Scientist: The target is [ribosomal protein bS18]-alanine N-acetyltransferase from Vagococcus: MIKHKEEYGKEELAQRLWQISQASFDYGSPWNVDQFLADINNPVSHYVLVEKVEKVIGYVVFHQVLDEAEVINIAVLPEFKGKKVAQELLEYGLKEIGENVQQVFLEVRETNDSAKGLYLKVGFEEIGRRKAYYHHPEEDGLVMRWQTN

The starting antibody Fv, numbered sequentially along each chain: VH: EVQLQESGPSLVKPSQTLSLTCSVTGDSITDDFWSWIRKFPGNKLEYMGYISMEGRTEYHPSLKSRISITRDTSKNQHYLQLSSVTTEDTATYYCANDVVYYWGEGTLVTVSA VL: DIVLTQSPATLSVTPGDSVSLSCRASQSIGEDLHWYQQKSHESPRLLIKYASILESGIPSRFSGSGSGTDFTLSINSVETEDFGMYFCQQDYTDLDTFGGGTKLEIK

Colleague: All structures and binding effects here are computed predictions, not measurements.

Scientist: Good or bad for binding: heavy D31K + light D96V? Heavy Asp31 hydrogen-bonds to the backbone of target Met1, and light Asp96 forms a salt bridge with target Lys84.

Colleague: Bad, with a large predicted drop. The variant has no reliable placement. Both edits remove negative charge facing a lysine-rich surface, which probably hurts, though their effects can't be separated.

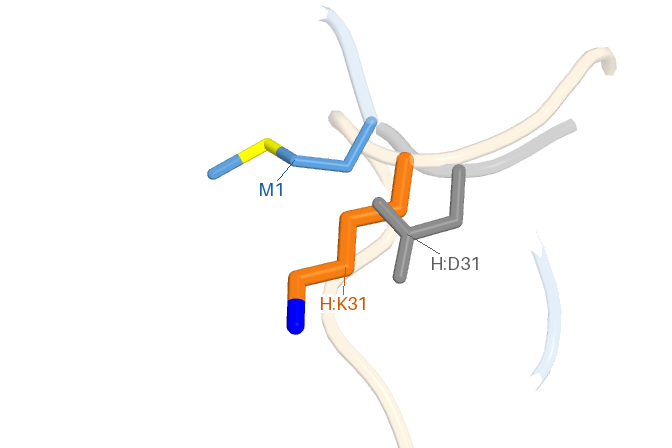
Heavy D31K near target Met1, with the old side chain gray, the new one orange and the target blue. Only one of the repeated predictions is pictured each time, with dashes for its possible hydrogen bonds; the text follows the consensus of the predictions, so the two can differ.

Scientist: Should I expect better or worse binding from heavy F33R + R56H + D98Q? Phe33 rests against target Lys84, Val85 and Glu88. Arg56 pairs with target Glu88 and Glu91, and Asp98 with target Lys84.

Colleague: Worse; predicted binding drops. The pose is again uncertain. Giving up salt bridges while placing arginine beside target Lys84 is a plausible cause.

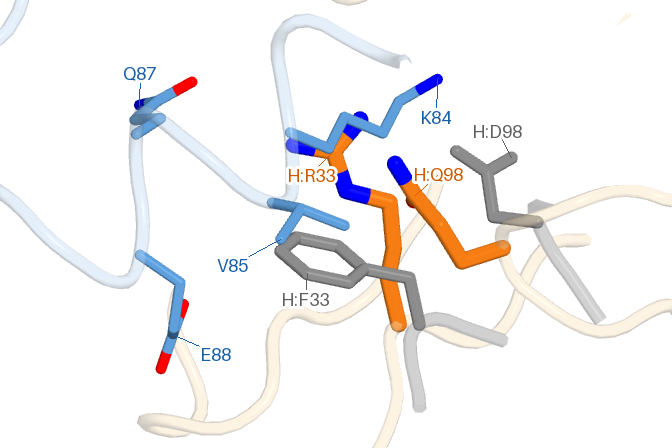
Heavy F33R + D98Q laid onto the earlier pose, with target Lys84, Val85 and Glu88.

Scientist: Quick sanity check on heavy D32A + F33S: gain, loss or wash? Asp32 pairs with target Lys52, and Phe33 covers target Lys84, Val85 and Glu88.

Colleague: A large predicted loss, with no dependable pose. These small side chains presumably replace neither the charge nor the ring's broad surface.

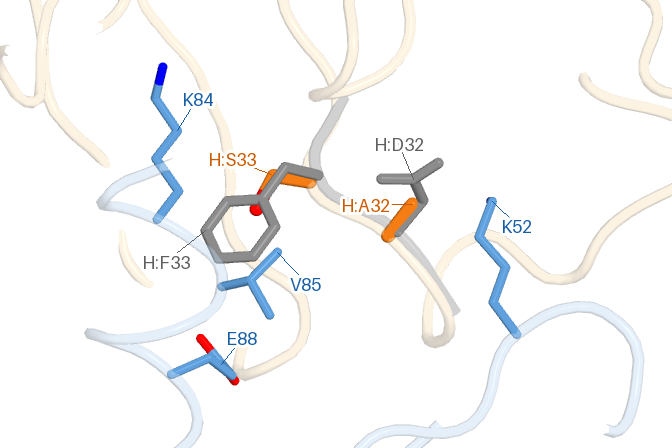
Heavy D32A + F33S laid onto the earlier pose, with target Lys52, Lys84, Val85 and Glu88.

Scientist: Is light E31D + D94S good or bad? Glu31 has no steady partner, while Asp94 forms a salt bridge with target Lys121.

Colleague: Good, by prediction, and it becomes the current lead. Light Asp31 pairs with target Lys81. Light Ser94 hydrogen-bonds to target Lys121 and, through its backbone, to target Lys84. Heavy Asp31 also gains a backbone bond to target Lys52. The shorter acid may position its charge better, but either edit could be responsible.

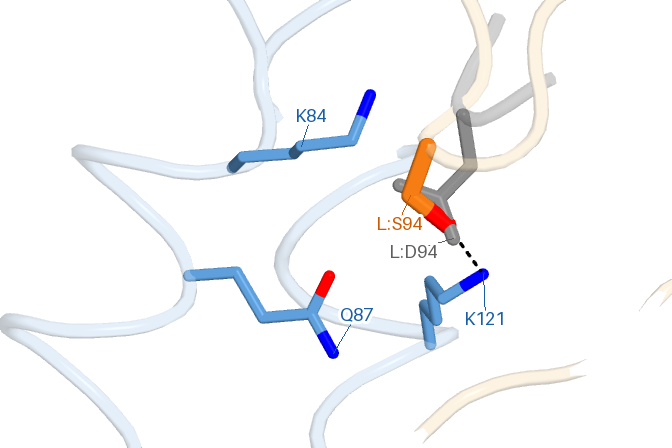
Light D94S with target Lys84, Gln87 and Lys121.

Scientist: I'm considering ordering heavy D32W + F33L, replacing the acid paired with target Lys52 and the ring over target Lys84, Val85 and Glu88. Better or worse than the current lead?

Colleague: Far worse in the prediction, and the binder can't be placed with confidence. Small and bulky replacements of this pair both fare poorly, suggesting that the charge, the ring's shape or both matter.

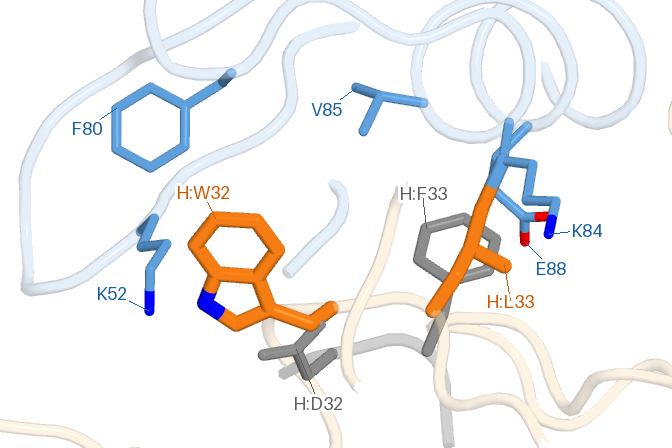
Heavy D32W + F33L with target Lys52, Phe80, Lys84, Val85 and Glu88.

Scientist: Gain, loss or wash for heavy E54V + light Y50D? Heavy Glu54 touches target Ile2, Tyr92 and the like-charged Glu88. Light Tyr50 lies against target Glu79 and Lys81.

Colleague: A predicted wash, so the current lead stays. Heavy Val54 still touches target Ile2 and Tyr92 and keeps a backbone bond to target Glu88, while light Asp50 finds no steady partner. Relief from repulsion may offset the lost ring contacts.

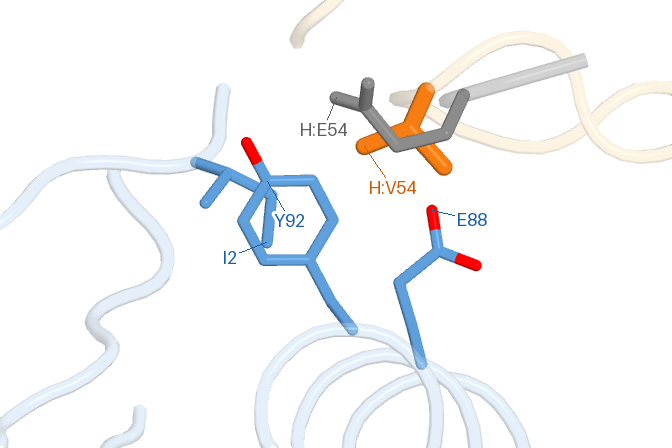
Heavy E54V with target Ile2, Glu88 and Tyr92.

Scientist: Good or bad: light D91Q + S94G? Asp91 only grazes target Lys81, Gly82 and Lys83. Ser94 hydrogen-bonds to target Lys84 and Lys121.

Colleague: Bad, by a wide predicted margin, with no trustworthy pose. Glycine lacks the hydroxyl and may loosen the loop, while glutamine removes a charge near target lysines.

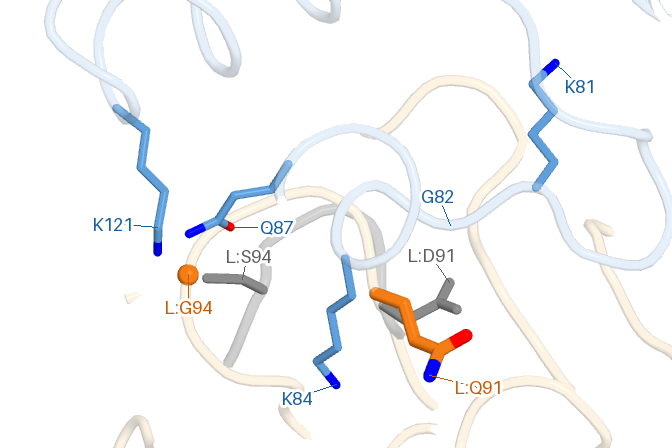
Light D91Q + S94G with target Lys81, Gly82, Lys84 and Lys121.

Scientist: Would light D31H + Y92L bind better or worse? Asp31 pairs with target Lys81. Tyr92 touches target Ser114, and its backbone bonds to target Lys83.

Colleague: Worse; modelled binding falls. Light His31 has no steady contact, and light Leu92 just brushes target Lys83. Target Lys81 loses contact with light Tyr50 and meets heavy Asp98 instead. The missing salt bridge is a likely contributor.

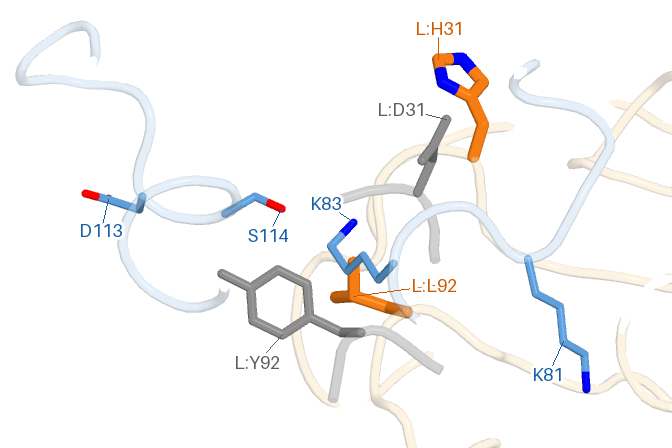
Light D31H + Y92L with target Lys81, Lys83, Asp113 and Ser114.

Scientist: A quick check on heavy V99L + light Y92S: gain, loss or wash? Heavy Val99 touches target Phe80, and light Tyr92 meets target Lys83 and Ser114.

Colleague: A predicted gain, making this the current lead. Heavy Leu99 reaches target Lys52 and Val85 as well as Phe80, while light Ser92 hardly makes contact. Heavy Thr30 gains a backbone bond with target Met1. Heavy Glu54's repulsion with target Glu88 disappears, as does heavy Arg56's bridge to target Glu91. Leucine probably fills the hydrophobic patch better, though it isn't tested alone.

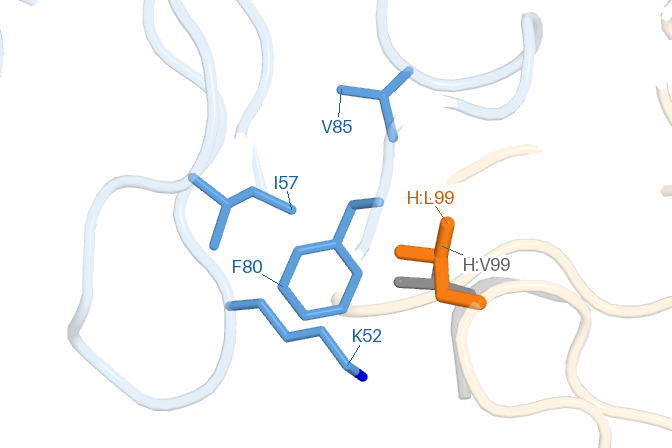
Heavy V99L with target Lys52, Ile57, Phe80 and Val85.

Scientist: Is heavy E54S + light G30D good or bad? Heavy Glu54 touches target Ile2, Glu88 and Tyr92, with hydrogen bonds to Ile2 and Glu88. Light Gly30 has no steady contact.

Colleague: Good for predicted binding, and it takes over as the current lead. Heavy Ser54 gives up target Ile2 but stays against target Tyr92 and bonds to target Glu88 through both backbone and hydroxyl. A neutral donor plausibly suits that acid. Light Asp30 has no regular partner, though its charge could contribute.

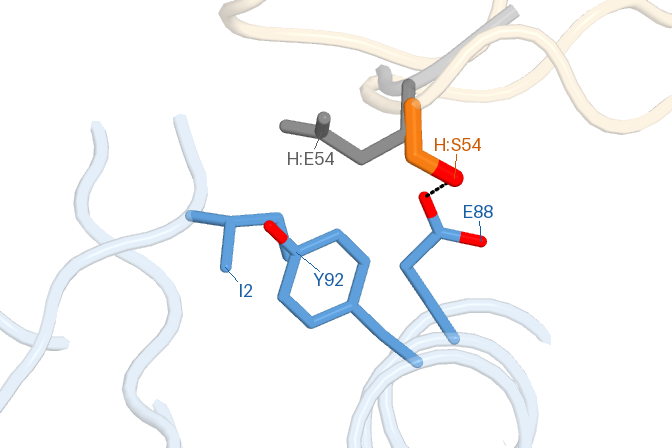
Heavy E54S with target Ile2, Glu88 and Tyr92.

Scientist: Before I order heavy F33L + heavy L99F + light S94D, is it better or worse? Heavy Phe33 covers target Lys84, Val85 and Glu88, and heavy Leu99 meets target Lys52, Phe80 and Val85. Light Ser94 bonds to target Lys84 and Lys121.

Colleague: Much worse, as modelled. Heavy Leu33 retains only target Lys84, and light Asp94 merely skims target Lys121. Heavy Phe99 adds target Ile57, but that apparently can't compensate, and the ring may itself fit poorly.

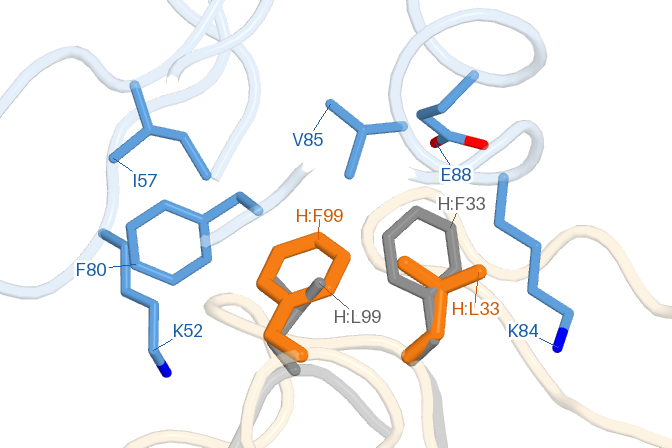
Heavy F33L + L99F with target Lys52, Ile57, Phe80, Lys84, Val85 and Glu88.

Scientist: Gain, loss or wash with heavy F33W + Y50M + E58I? Phe33 and Tyr50 both lie against target Lys84, with Phe33 also on target Val85 and Glu88. Glu58 pairs with target Lys121.

Colleague: A large computed loss. Heavy Trp33 keeps target Lys84 and hydrogen-bonds to target Glu88 but leaves Val85. Heavy Met50 and Ile58 make no lasting contacts, and heavy Tyr47 loses its bond to target Lys84. Weaker enclosure of that lysine and the lost salt bridge could both matter.

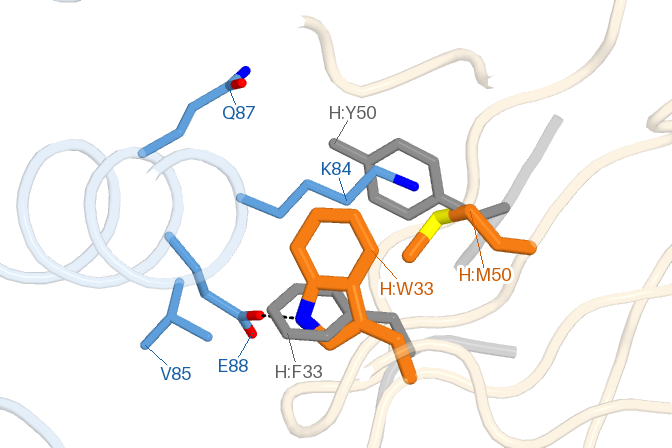
Heavy F33W + Y50M with target Lys84, Val85, Gln87 and Glu88.

Scientist: Good or bad: heavy T30S + heavy Y101P + light D32T? Heavy Thr30 bonds backbone to backbone with target Met1, heavy Tyr101 has no steady contact, and light Asp32 grazes target Lys81.

Colleague: Good, according to the prediction, so this is now the current lead. Heavy Ser30 keeps the backbone bond, while heavy Pro101 and light Thr32 have no steady target contact. The contacts don't explain the gain.

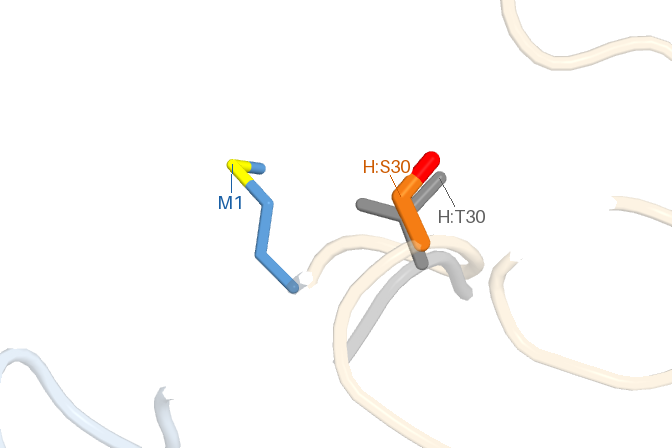
Heavy T30S with target Met1.

Scientist: Would heavy Y50N + light K49L + light D96S be better or worse? Heavy Tyr50 rests against target Lys84, and light Asp96 pairs with it. Light Lys49, in the framework, has no steady partner.

Colleague: Far worse; expected binding drops sharply. Heavy Asn50 and light Ser96 scarcely reach target Lys84, and light Leu49 stays unengaged. Light Ser94 loses its backbone bond to that lysine. Light Asp91 picks up a salt bridge there, seemingly too little to replace the original arrangement.

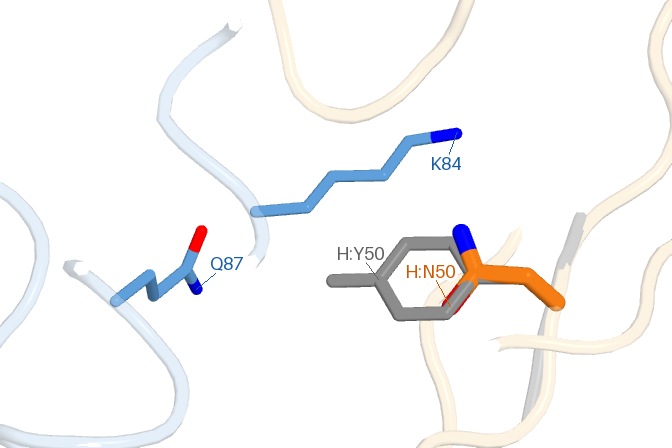
Heavy Y50N with target Lys84 and Gln87.

Scientist: Sanity check on heavy Y50T + light S92I: gain, loss or wash? Heavy Tyr50 flanks target Lys84, and light Ser92 has no steady contact.

Colleague: A predicted loss. Heavy Thr50 only brushes target Lys84, and light Ile92 grazes target Gly82 and Lys83. Heavy Tyr47 and light Ser94 both lose their bonds to target Lys84, suggesting that the ring helps hold the lysine in place.

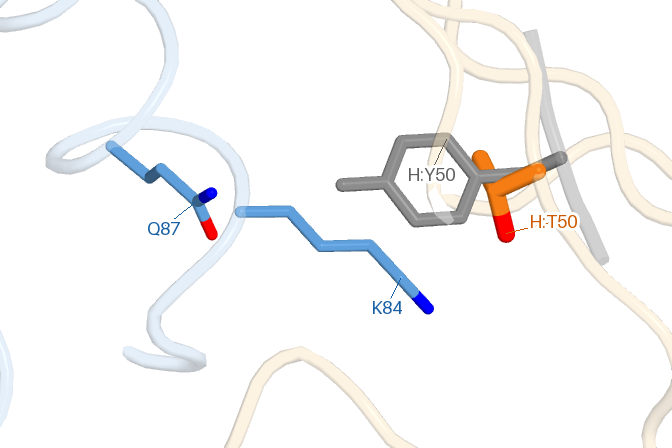
Heavy Y50T with target Lys84 and Gln87.

Scientist: Which design is best overall?

Colleague: The one carrying heavy T30S + E54S + V99L + Y101P and light G30D + E31D + D32T + Y92S + D94S. It is predicted to bind far better than the start, with a confidently modelled interface.

Its sequence: VH: EVQLQESGPSLVKPSQTLSLTCSVTGDSISDDFWSWIRKFPGNKLEYMGYISMSGRTEYHPSLKSRISITRDTSKNQHYLQLSSVTTEDTATYYCANDLVPYWGEGTLVTVSA VL: DIVLTQSPATLSVTPGDSVSLSCRASQSIDDTLHWYQQKSHESPRLLIKYASILESGIPSRFSGSGSGTDFTLSINSVETEDFGMYFCQQDSTSLDTFGGGTKLEIK

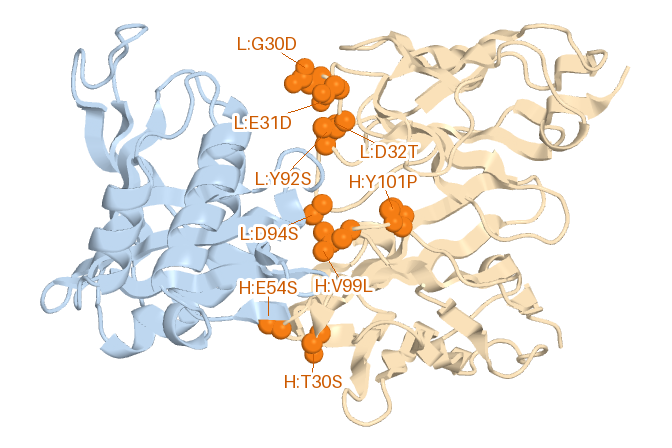
The final complex, with the target pale blue, the binder pale orange and the changed side chains as orange spheres.

Scientist: So what does this target want from a binder?

Colleague: The predictions favor enclosing target Lys84. The rings of heavy Phe33 and Tyr50 flank it, heavy Asp98 and light Asp96 match its charge, and heavy Tyr47 and the light Ser94 backbone supply hydrogen bonds.

They also favor acids facing the surrounding lysines: heavy Asp27 and Asp32 for target Lys52, light Asp31 for target Lys81, and heavy Glu58 for target Lys121. The acidic patch at target Glu88 and Glu91 suits donors and positive charge, namely heavy Ser52, Ser54 and Arg56. Leucine at heavy 99 suits target Phe80, heavy Ser30 and Asp31 hold the backbone of target Met1, and serine is favored at light 92 and 94.

Avoid replacing heavy Phe33 or Tyr50, or removing the acids paired with target Lys52, Lys81 and Lys84. Every variant that does so is predicted to bind worse, although each combines edits, so individual contributions remain inferences.